# Nanobody variants against an anti-sigma factor antagonist

The target was an anti-sigma factor antagonist from Streptosporangiaceae.

Target sequence: MSRELSIDVDHHERPGCTVVTVGGDIDRNSSPLLRDTIQELVSVHRTRLVVDVGGITFCDSTGLRALLSGARTTSEAGGWLRLAGVRGHLERLLRMTDLYDRFPMDADVTDSLDHPSEADLRPPERPE

Starting nanobody, numbered sequentially along the chain: EVQLLESGGGLVQPGGSLRLSCAASGFTDDPLLSSWVRQAPGKGPEWVSAIFDDGGFTDYADSVKGRFTISRDNSKNTLYLQMNSLRAEDTAVYYCAKVLFDGAGISSYRGQGTLVTVSS

Computed backbone of the complex, before any changes:
Amino acid sequence: MSRELSIDVDHHERPGCTVVTVGGDIDRNSSPLLRDTIQELVSVHRTRLVVDVGGITFCDSTGLRALLSGARTTSEAGGWLRLAGVRGHLERLLRMTDLYDRFPMDADVTDSLDHPSEADLRPPERPE
Amino acid sequence: EVQLLESGGGLVQPGGSLRLSCAASGFTDDPLLSSWVRQAPGKGPEWVSAIFDDGGFTDYADSVKGRFTISRDNSKNTLYLQMNSLRAEDTAVYYCAKVLFDGAGISSYRGQGTLVTVSS
């Protein structure tokens, strides 16, 4: 019934960021994979993330928490997290929870890579 | 019938403190997400803080981090926002919001709001 979650990671040097492409369902069983992927990236100093959510078909409260945790973790490490491709079910969830403006957003990854956040084009600083 | 009622707003000087309350009634299940949203005159809504009900995960907008604390008392179905070191830019109508997951989908509720005015 639920779609299997897929995560693909692609590092870019120009602009300096990492694209995390997420597809399928983010639910209680799958959200730890997303959380752990983001935590691992931050642990190796990849703290500027574009999370491509265009392929997400379902997201519940555990998926929402994973996204919020990821934004906090990257920000605490001196980076950022942007969402690309917010639409459909996820867009409705974010609007209903008043969290739509919590995340910087781009229409798709192409926009993120062409016009990254001006605040975070510089290399991330080393965390403690 | 679900109702949310905010209270505790008022006029306060910069640097002062207020504690907002949001009394919830008519719920049969605990909300999964509770939050505060504010709307300053002439601006769109701004998310302030949220708390999840499963272990104390909290998050704050950068503009209030370190000054505001969200909390809840499940025995009283009440959500709180402790606001310290208030500034003129904190002037807004503050709304509590709750999101419920029921068998038919996701329902979002928002109260009438309580006005906080920080005059310099």
């Amino acid at each position: 019934m639920s779609r299997e979650l897929s995560i693909d990671v692609d590092h870019h040097e120009r602009p300096g960021c990492t694209v995390v492409t997420v597809g399928g369902d983010i639910d209680r069983n799958s959200s730890p994979l997303l959380r752990d992927t983001i935590q691992e990236l931050v642990s190796v100093h990849r703290t500027r993330l574009v999370v491509d959510v265009g392929g997400i078909t379902f997201c519940d409260s555990t998926g929402l928490r994973a996204l919020l945790s990821g934004a906090r973790t990257t920000s605490e490490a001196g980076g950022w997290l942007r969402l690309a491709g917010v639409r459909g079910h996820l867009e409705r969830l974010l609007r209903m929870t008043d969290l739509y403006d919590r995340f910087p957003m781009d229409a798709d990854v192409t926009d993120s890579l062409d016009h990254p956040s001006e605040a975070d084009l510089r290399p991330p600083e080393r965390p403690e | 019938e679900v109702q949310l009622l905010e209270s505790g707003g008022g006029l306060v000087q910069p640097g002062g403190s207020l504690r907002l309350s949001c009394a919830a009634s008519g719920f049969t299940d605990d909300p999964l997400l509770s939050s505060w949203v504010r709307q300053a005159p002439g601006k769109g809504p701004e998310w302030v803080s949220a708390i999840f009900d499963d272990g104390g995960f909290t998050d704050y907008a950068d503009s209030v981090k370190g000054r505001f604390t969200i909390s809840r008392d499940n025995s009283k179905n009440t959500l709180y926002l402790q606001m310290n070191s208030l500034r003129a830019e904190d002037t807004a109508v503050y709304y509590c919001a709750k999101v419920l997951f029921d068998g038919a989908g996701i329902s979002s509720y928002r109260g009438q709001g309580t006005l906080v005015t920080v005059s310099s």

All structures and binding outcomes described here were predicted, and none was measured.

## 1. F52M

The F52M variant's predicted affinity for the target decreased sharply. In the starting design, F52 in the binder's CDR2 lay against the helical target residues R65 and L68. With methionine, the binder could not be placed reliably, suggesting that a flexible chain was a poor substitute for the flat, rigid ring. The starting design remained the running best.

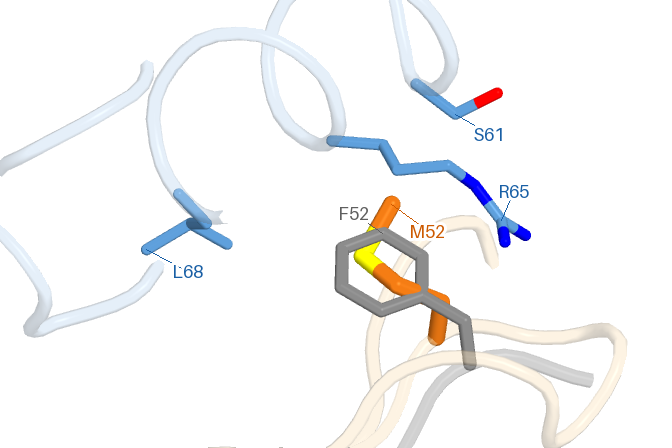
F52M near target S61, R65 and L68, with the old side chain in gray, the new one in orange and the target's residues in blue. Throughout, dashed lines are the polar contacts of just the one model drawn; the text counts only contacts that most of the models share.

## 2. A104R

Under A104R, predicted binding to the target was better. A104 in CDR3 had made no consistent contact, whereas arginine formed a salt bridge with target D25 and rested against target F58, both in loops. Its length and positive charge probably let it engage a patch beyond alanine's reach. This variant became the running best.

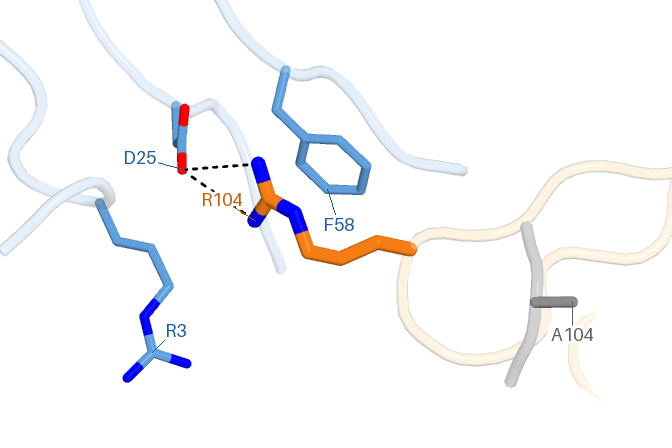
A104R near target R3, D25 and F58, with the old binder laid onto the new pose.

## 3. F52H

The F52H variant was judged a severely impaired binder in the predictions. In the running best, binder F52 contacted target S61, L64, R65 and L68; histidine yielded no dependable model of the complex. Its ring is smaller and more polar, so aromatic character alone appeared insufficient for this helical surface.

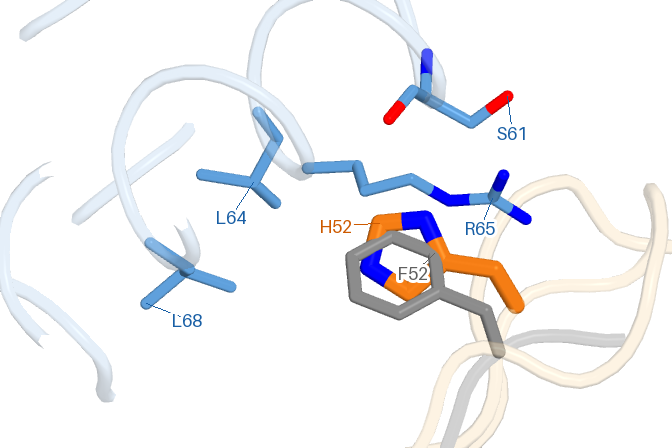
F52H beside target S61, L64, R65 and L68.

## 4. R104Y/I106L

The R104Y/I106L variant's computed affinity fell steeply. Tyrosine at binder position 104 gave up the salt bridge to target D25 and the packing against target F58 without finding another lasting partner. Nearby in CDR3, L106 touched target H89, L93 and M96, just as isoleucine had. The contacts pointed toward the lost arginine, although this variant alone could not separate the substitutions.

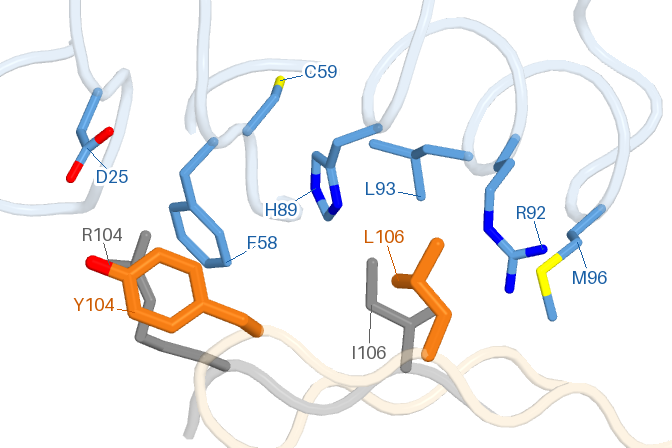
R104Y/I106L with target residues including D25, F58, H89, L93 and M96.

## 5. V99Q/R104F

Under V99Q/R104F, modelled binding was far worse. Binder V99 in CDR3 had sat against target T97, and binder R104 had paired with target D25. The variant had no reliable binding geometry. Either the longer, polar glutamine or the loss of the positive charge could have been responsible.

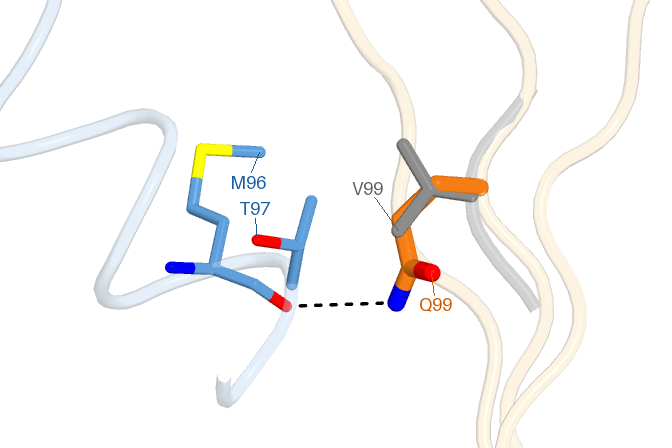
V99Q beside target M96 and T97.

## 6. D54Y

The predictions classed D54Y as an impaired binder. D54 in CDR2 had formed a salt bridge with target R65, while tyrosine held no persistent contact. An aromatic ring can stack on arginine, but here it apparently offered nothing to replace the charge pair.

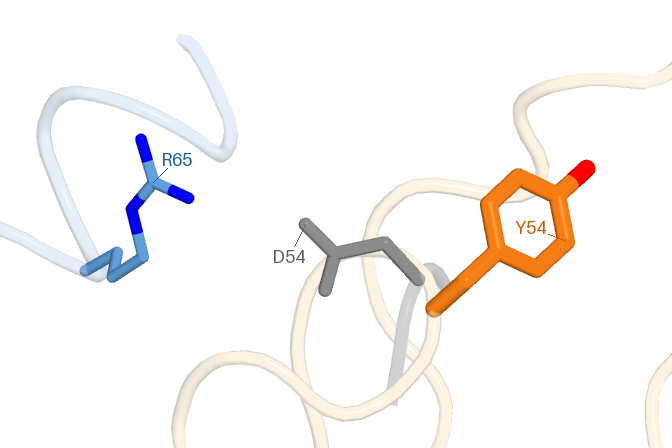
D54Y next to target R65.

## 7. F52Y

The F52Y variant's predicted affinity dropped greatly. The binder's new tyrosine hydrogen-bonded to the backbone of target S61 and R65 and still lay against both, but it lost phenylalanine's contacts with target L64 and L68. Accommodating the hydroxyl probably drew the ring away from these leucines, a cost that the hydrogen bonds did not repay.

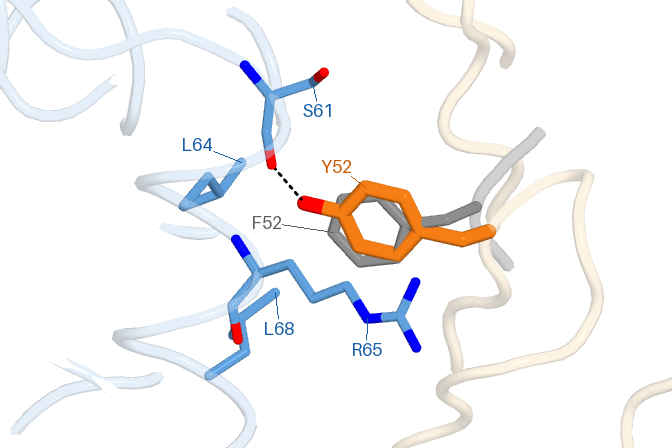
F52Y with target S61, L64, R65 and L68.

## 8. I106L

Under I106L alone, binding was predicted to be worse. Both side chains contacted target H89, L93 and M96, so the contacts did not explain the loss; isoleucine's branching may simply have fitted better. The decline was smaller than with R104Y/I106L, implying that R104Y had carried a cost of its own.

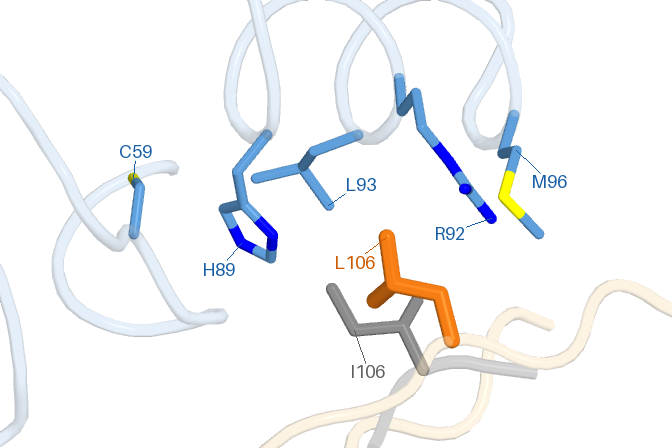
I106L among target C59, H89, R92, L93 and M96.

## 9. P31E

The P31E variant emerged as a roughly equivalent binder in the predictions. P31 in CDR1 had only grazed target S61, whereas glutamate pressed against it and formed a hydrogen bond. Meanwhile, binder F52 lost its contact with target L64, and the gain and loss may have cancelled. P31E was not carried forward, leaving A104R as the only retained substitution.

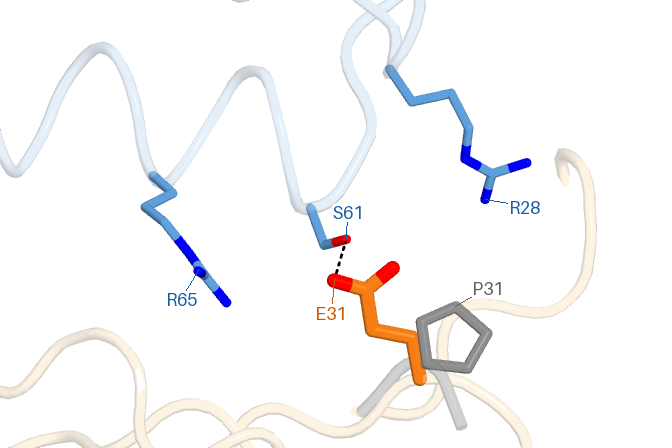
P31E near target R28, S61 and R65.

## 10. L32Y/T58P

The L32Y/T58P variant's computed affinity increased. Binder position 32 in CDR1 had no stable contact as either leucine or tyrosine. In CDR2, proline kept the backbone hydrogen bond that T58 had made to target R72, and the adjacent binder residue D59 gained a salt bridge with that arginine. Proline may have stiffened the backbone in a favorable shape, but neither substitution was tested alone. Both joined A104R in the running best.

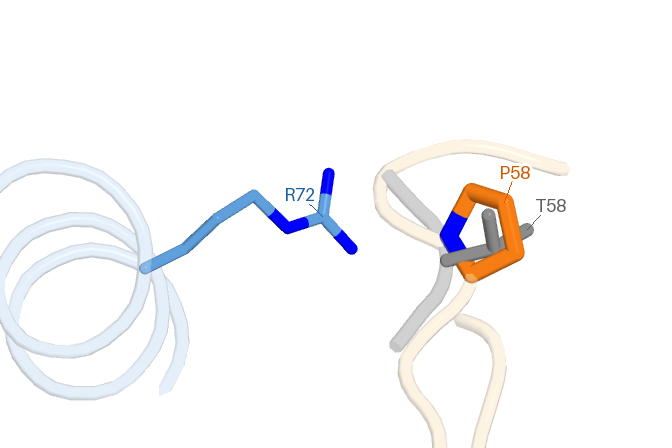
T58P beside target R72.

## 11. D59N/R104M

Under D59N/R104M, predicted binding was much worse. Binder D59 had formed salt bridges with target R72 and R102, and binder R104 with target D25. With both side chains made neutral, the complex could not be modelled with confidence. This was consistent with a need for complementary charges, though each substitution's share was unresolved.

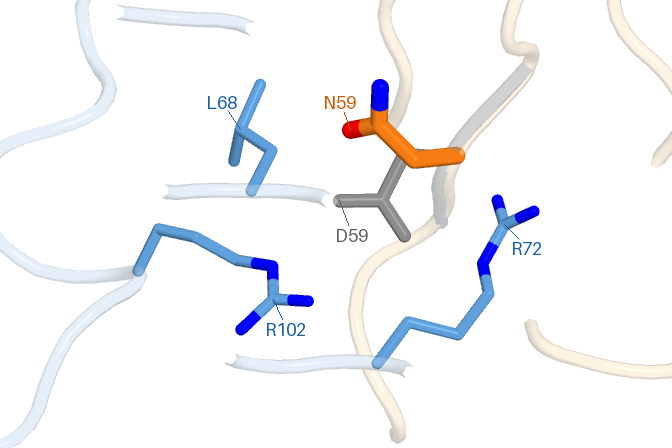
D59N near target L68, R72 and R102, with the variant laid onto the earlier design's pose.

## 12. D30G/L100V

The predictions rated D30G/L100V an improved binder. Neither position 30 in CDR1 nor position 100 in CDR3 consistently touched the target, before or after, so the contacts offered no explanation. An indirect effect on loop shape or overall charge was possible. Both substitutions were carried forward in the new running best.

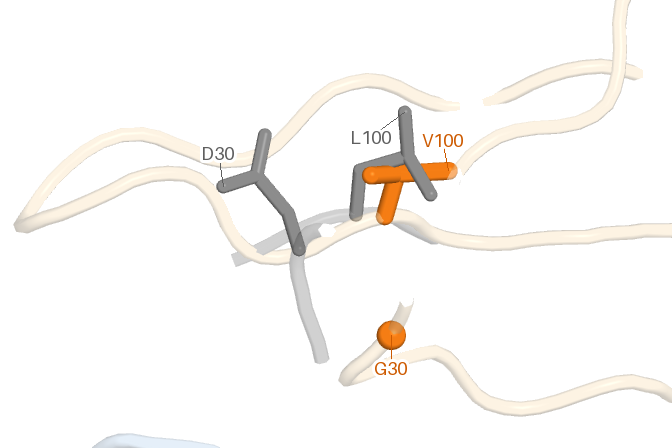
D30G/L100V, with no target residue close enough to be drawn.

## 13. F57P/R104W

The F57P/R104W variant's modelled affinity decreased greatly. Binder F57 in CDR2 had covered target R65, L68, S69 and R72, of which proline reached only R72. Tryptophan lay against target F58 and H89 but lacked the salt bridge to D25. Binder P58 also lost its backbone hydrogen bond to target R72, and binder F101 its contact with target D60. With both loops disturbed, neither substitution could be singled out.

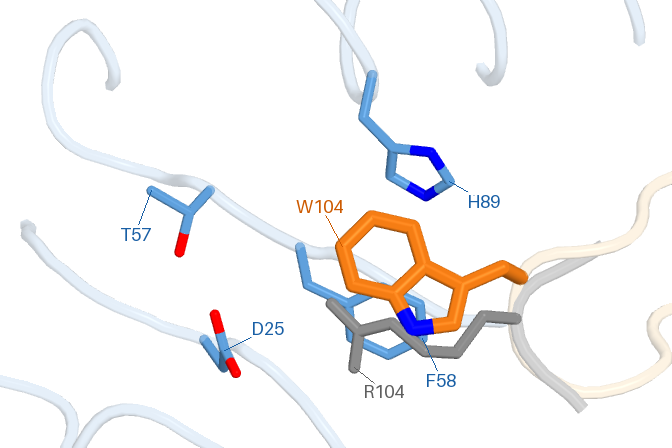
R104W near target D25, T57, F58 and H89.

## 14. F101Y/R104M

Under F101Y/R104M, binding was expected to be far weaker. In the running best, F101 in CDR3 had nestled against target D60, S61 and L93, while binder R104 engaged target D25 and F58. No trustworthy arrangement of the variant on the target emerged. Methionine could not supply arginine's charge, and the added hydroxyl may also have fitted poorly, but the effects were not separated.

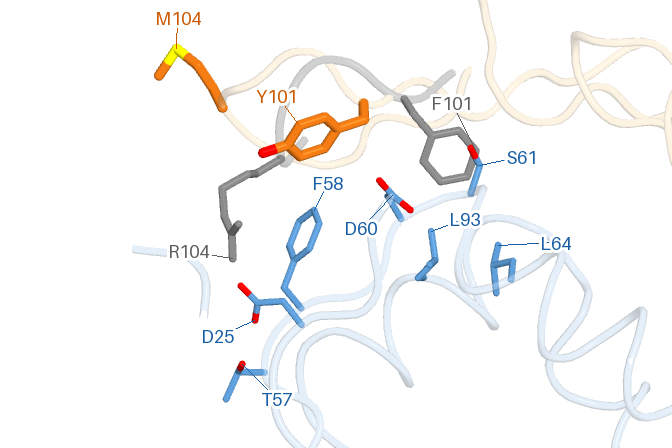
F101Y/R104M with target residues including D25, F58, D60, S61 and L93.

## 15. D54T/P58Y

The computed verdict on D54T/P58Y was a greatly impaired binder. Threonine merely brushed target R65, where aspartate had formed a salt bridge. Tyrosine preserved the backbone hydrogen bond to target R72, but binder D59 no longer paired with that arginine. Weaker charge pairing along CDR2 was a plausible cause, and either substitution may have contributed.

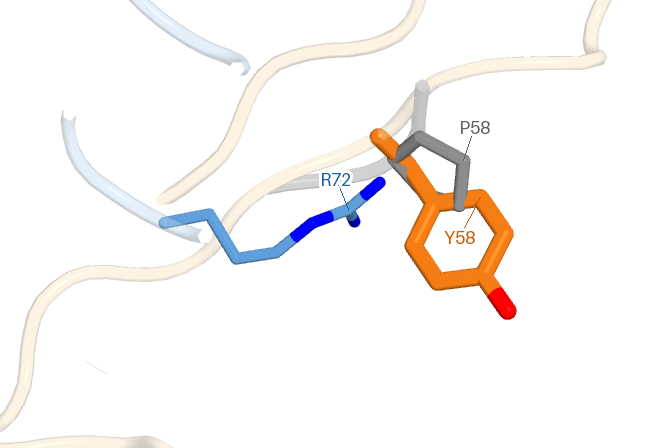
P58Y next to target R72.

## 16. F52Y

The F52Y variant's predicted affinity again fell sharply, this time from the updated running best. Tyrosine hydrogen-bonded to the backbone of target S61 and R65, but its packing shrank to R65 alone. Binder D59 also lost its salt bridge with target R72. The repeated loss of contact with target L64 and L68 supported a preference for a wholly nonpolar ring.

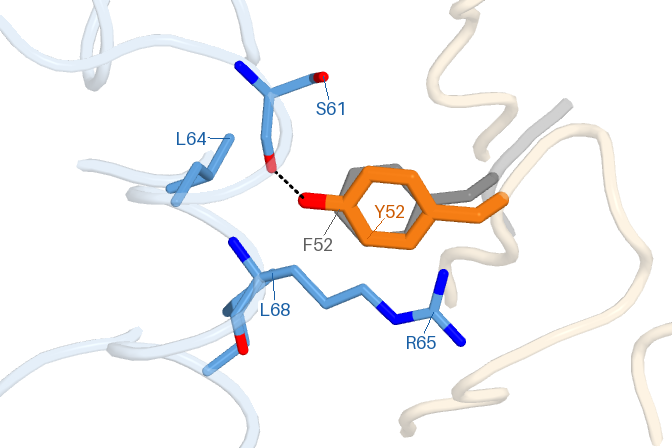
F52Y alongside target S61, L64, R65 and L68.

## 17. P58N/F101D

Under P58N/F101D, modelled binding was much poorer. Asparagine kept the backbone hydrogen bond to target R72 and added another. Aspartate touched and hydrogen-bonded to target S61, but it lost contact with target L93 and placed a negative charge beside target D60.

Elsewhere, binder S108 gained contact with target M96, while binder L33, W47 and D59 lost their respective interactions with target T97, D98 and R72. Repulsion and lost packing probably outweighed the new hydrogen bonds, although neither substitution was isolated.

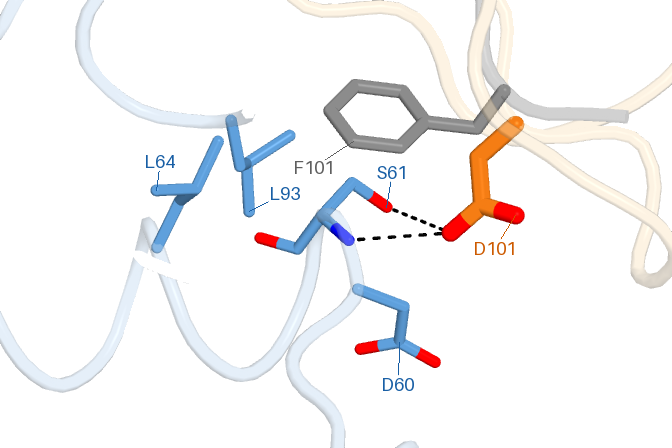
F101D near target D60, S61, L64 and L93.

## 18. D54N

The D54N variant was predicted to be a severely impaired binder. Asparagine reduced the salt bridge with target R65 to a hydrogen bond, and binder D59 lost its pairing with target R72. Because asparagine nearly matches aspartate in shape, charge was the likely requirement, consistent with the tyrosine and threonine variants at this position. The running best was unchanged.

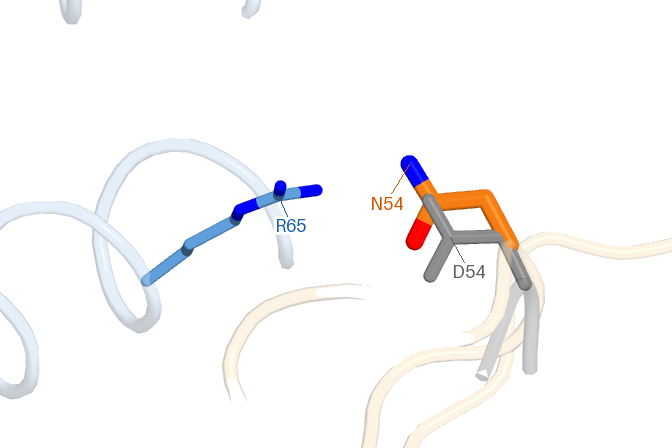
D54N beside target R65.

## The best design and the target's preferences

The best design overall carried D30G/L32Y/T58P/L100V/A104R. It was predicted to bind far better than the starting nanobody, and its interface was modelled with confidence.

Final sequence: EVQLLESGGGLVQPGGSLRLSCAASGFTDGPYLSSWVRQAPGKGPEWVSAIFDDGGFPDYADSVKGRFTISRDNSKNTLYLQMNSLRAEDTAVYYCAKVVFDGRGISSYRGQGTLVTVSS

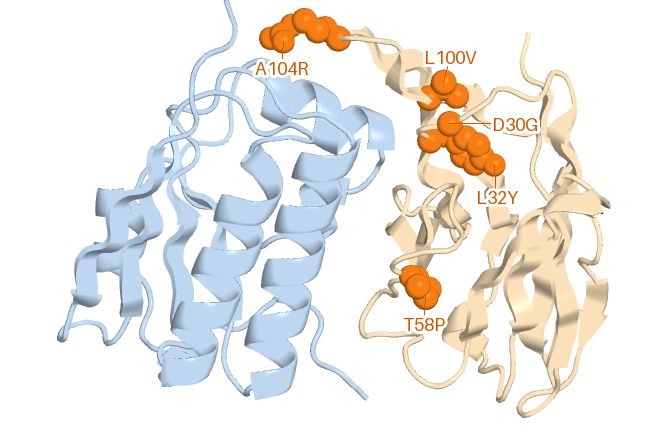
The whole final complex, with the target in pale blue, the binder in pale orange and the side chains that differ from the start as orange spheres.

The predictions favored a binder that met the target's charges with opposite ones. In CDR2, acidic D54 paired with target R65, and acidic D59 with target R72 and R102. In CDR3, the long, basic R104 reached target D25. Single substitutions supported the choices at binder positions 54 and 104, whereas D59 was changed only in combination.

Alongside these charges, the predictions favored closely fitting nonpolar side chains: phenylalanine at binder position 52 against target L64 and L68, and isoleucine at 106 against target L93 and M96. Binder F57, V99 and F101 supplied further packing, and P58 held a backbone hydrogen bond to target R72, though the evidence for these came from paired substitutions. Binder L33 and the framework residues V37, W47 and R110 contacted the target around T97 to R102, with R110 forming a salt bridge to target D98, but none was varied.

The predictions disfavored removing the charge at binder position 54 or 104, and probably also placing an acid beside target D60. Even the conservative substitutions F52Y, D54N and I106L weakened predicted binding, and new hydrogen bonds did not rescue variants that gave up a salt bridge or the fit of a nonpolar ring.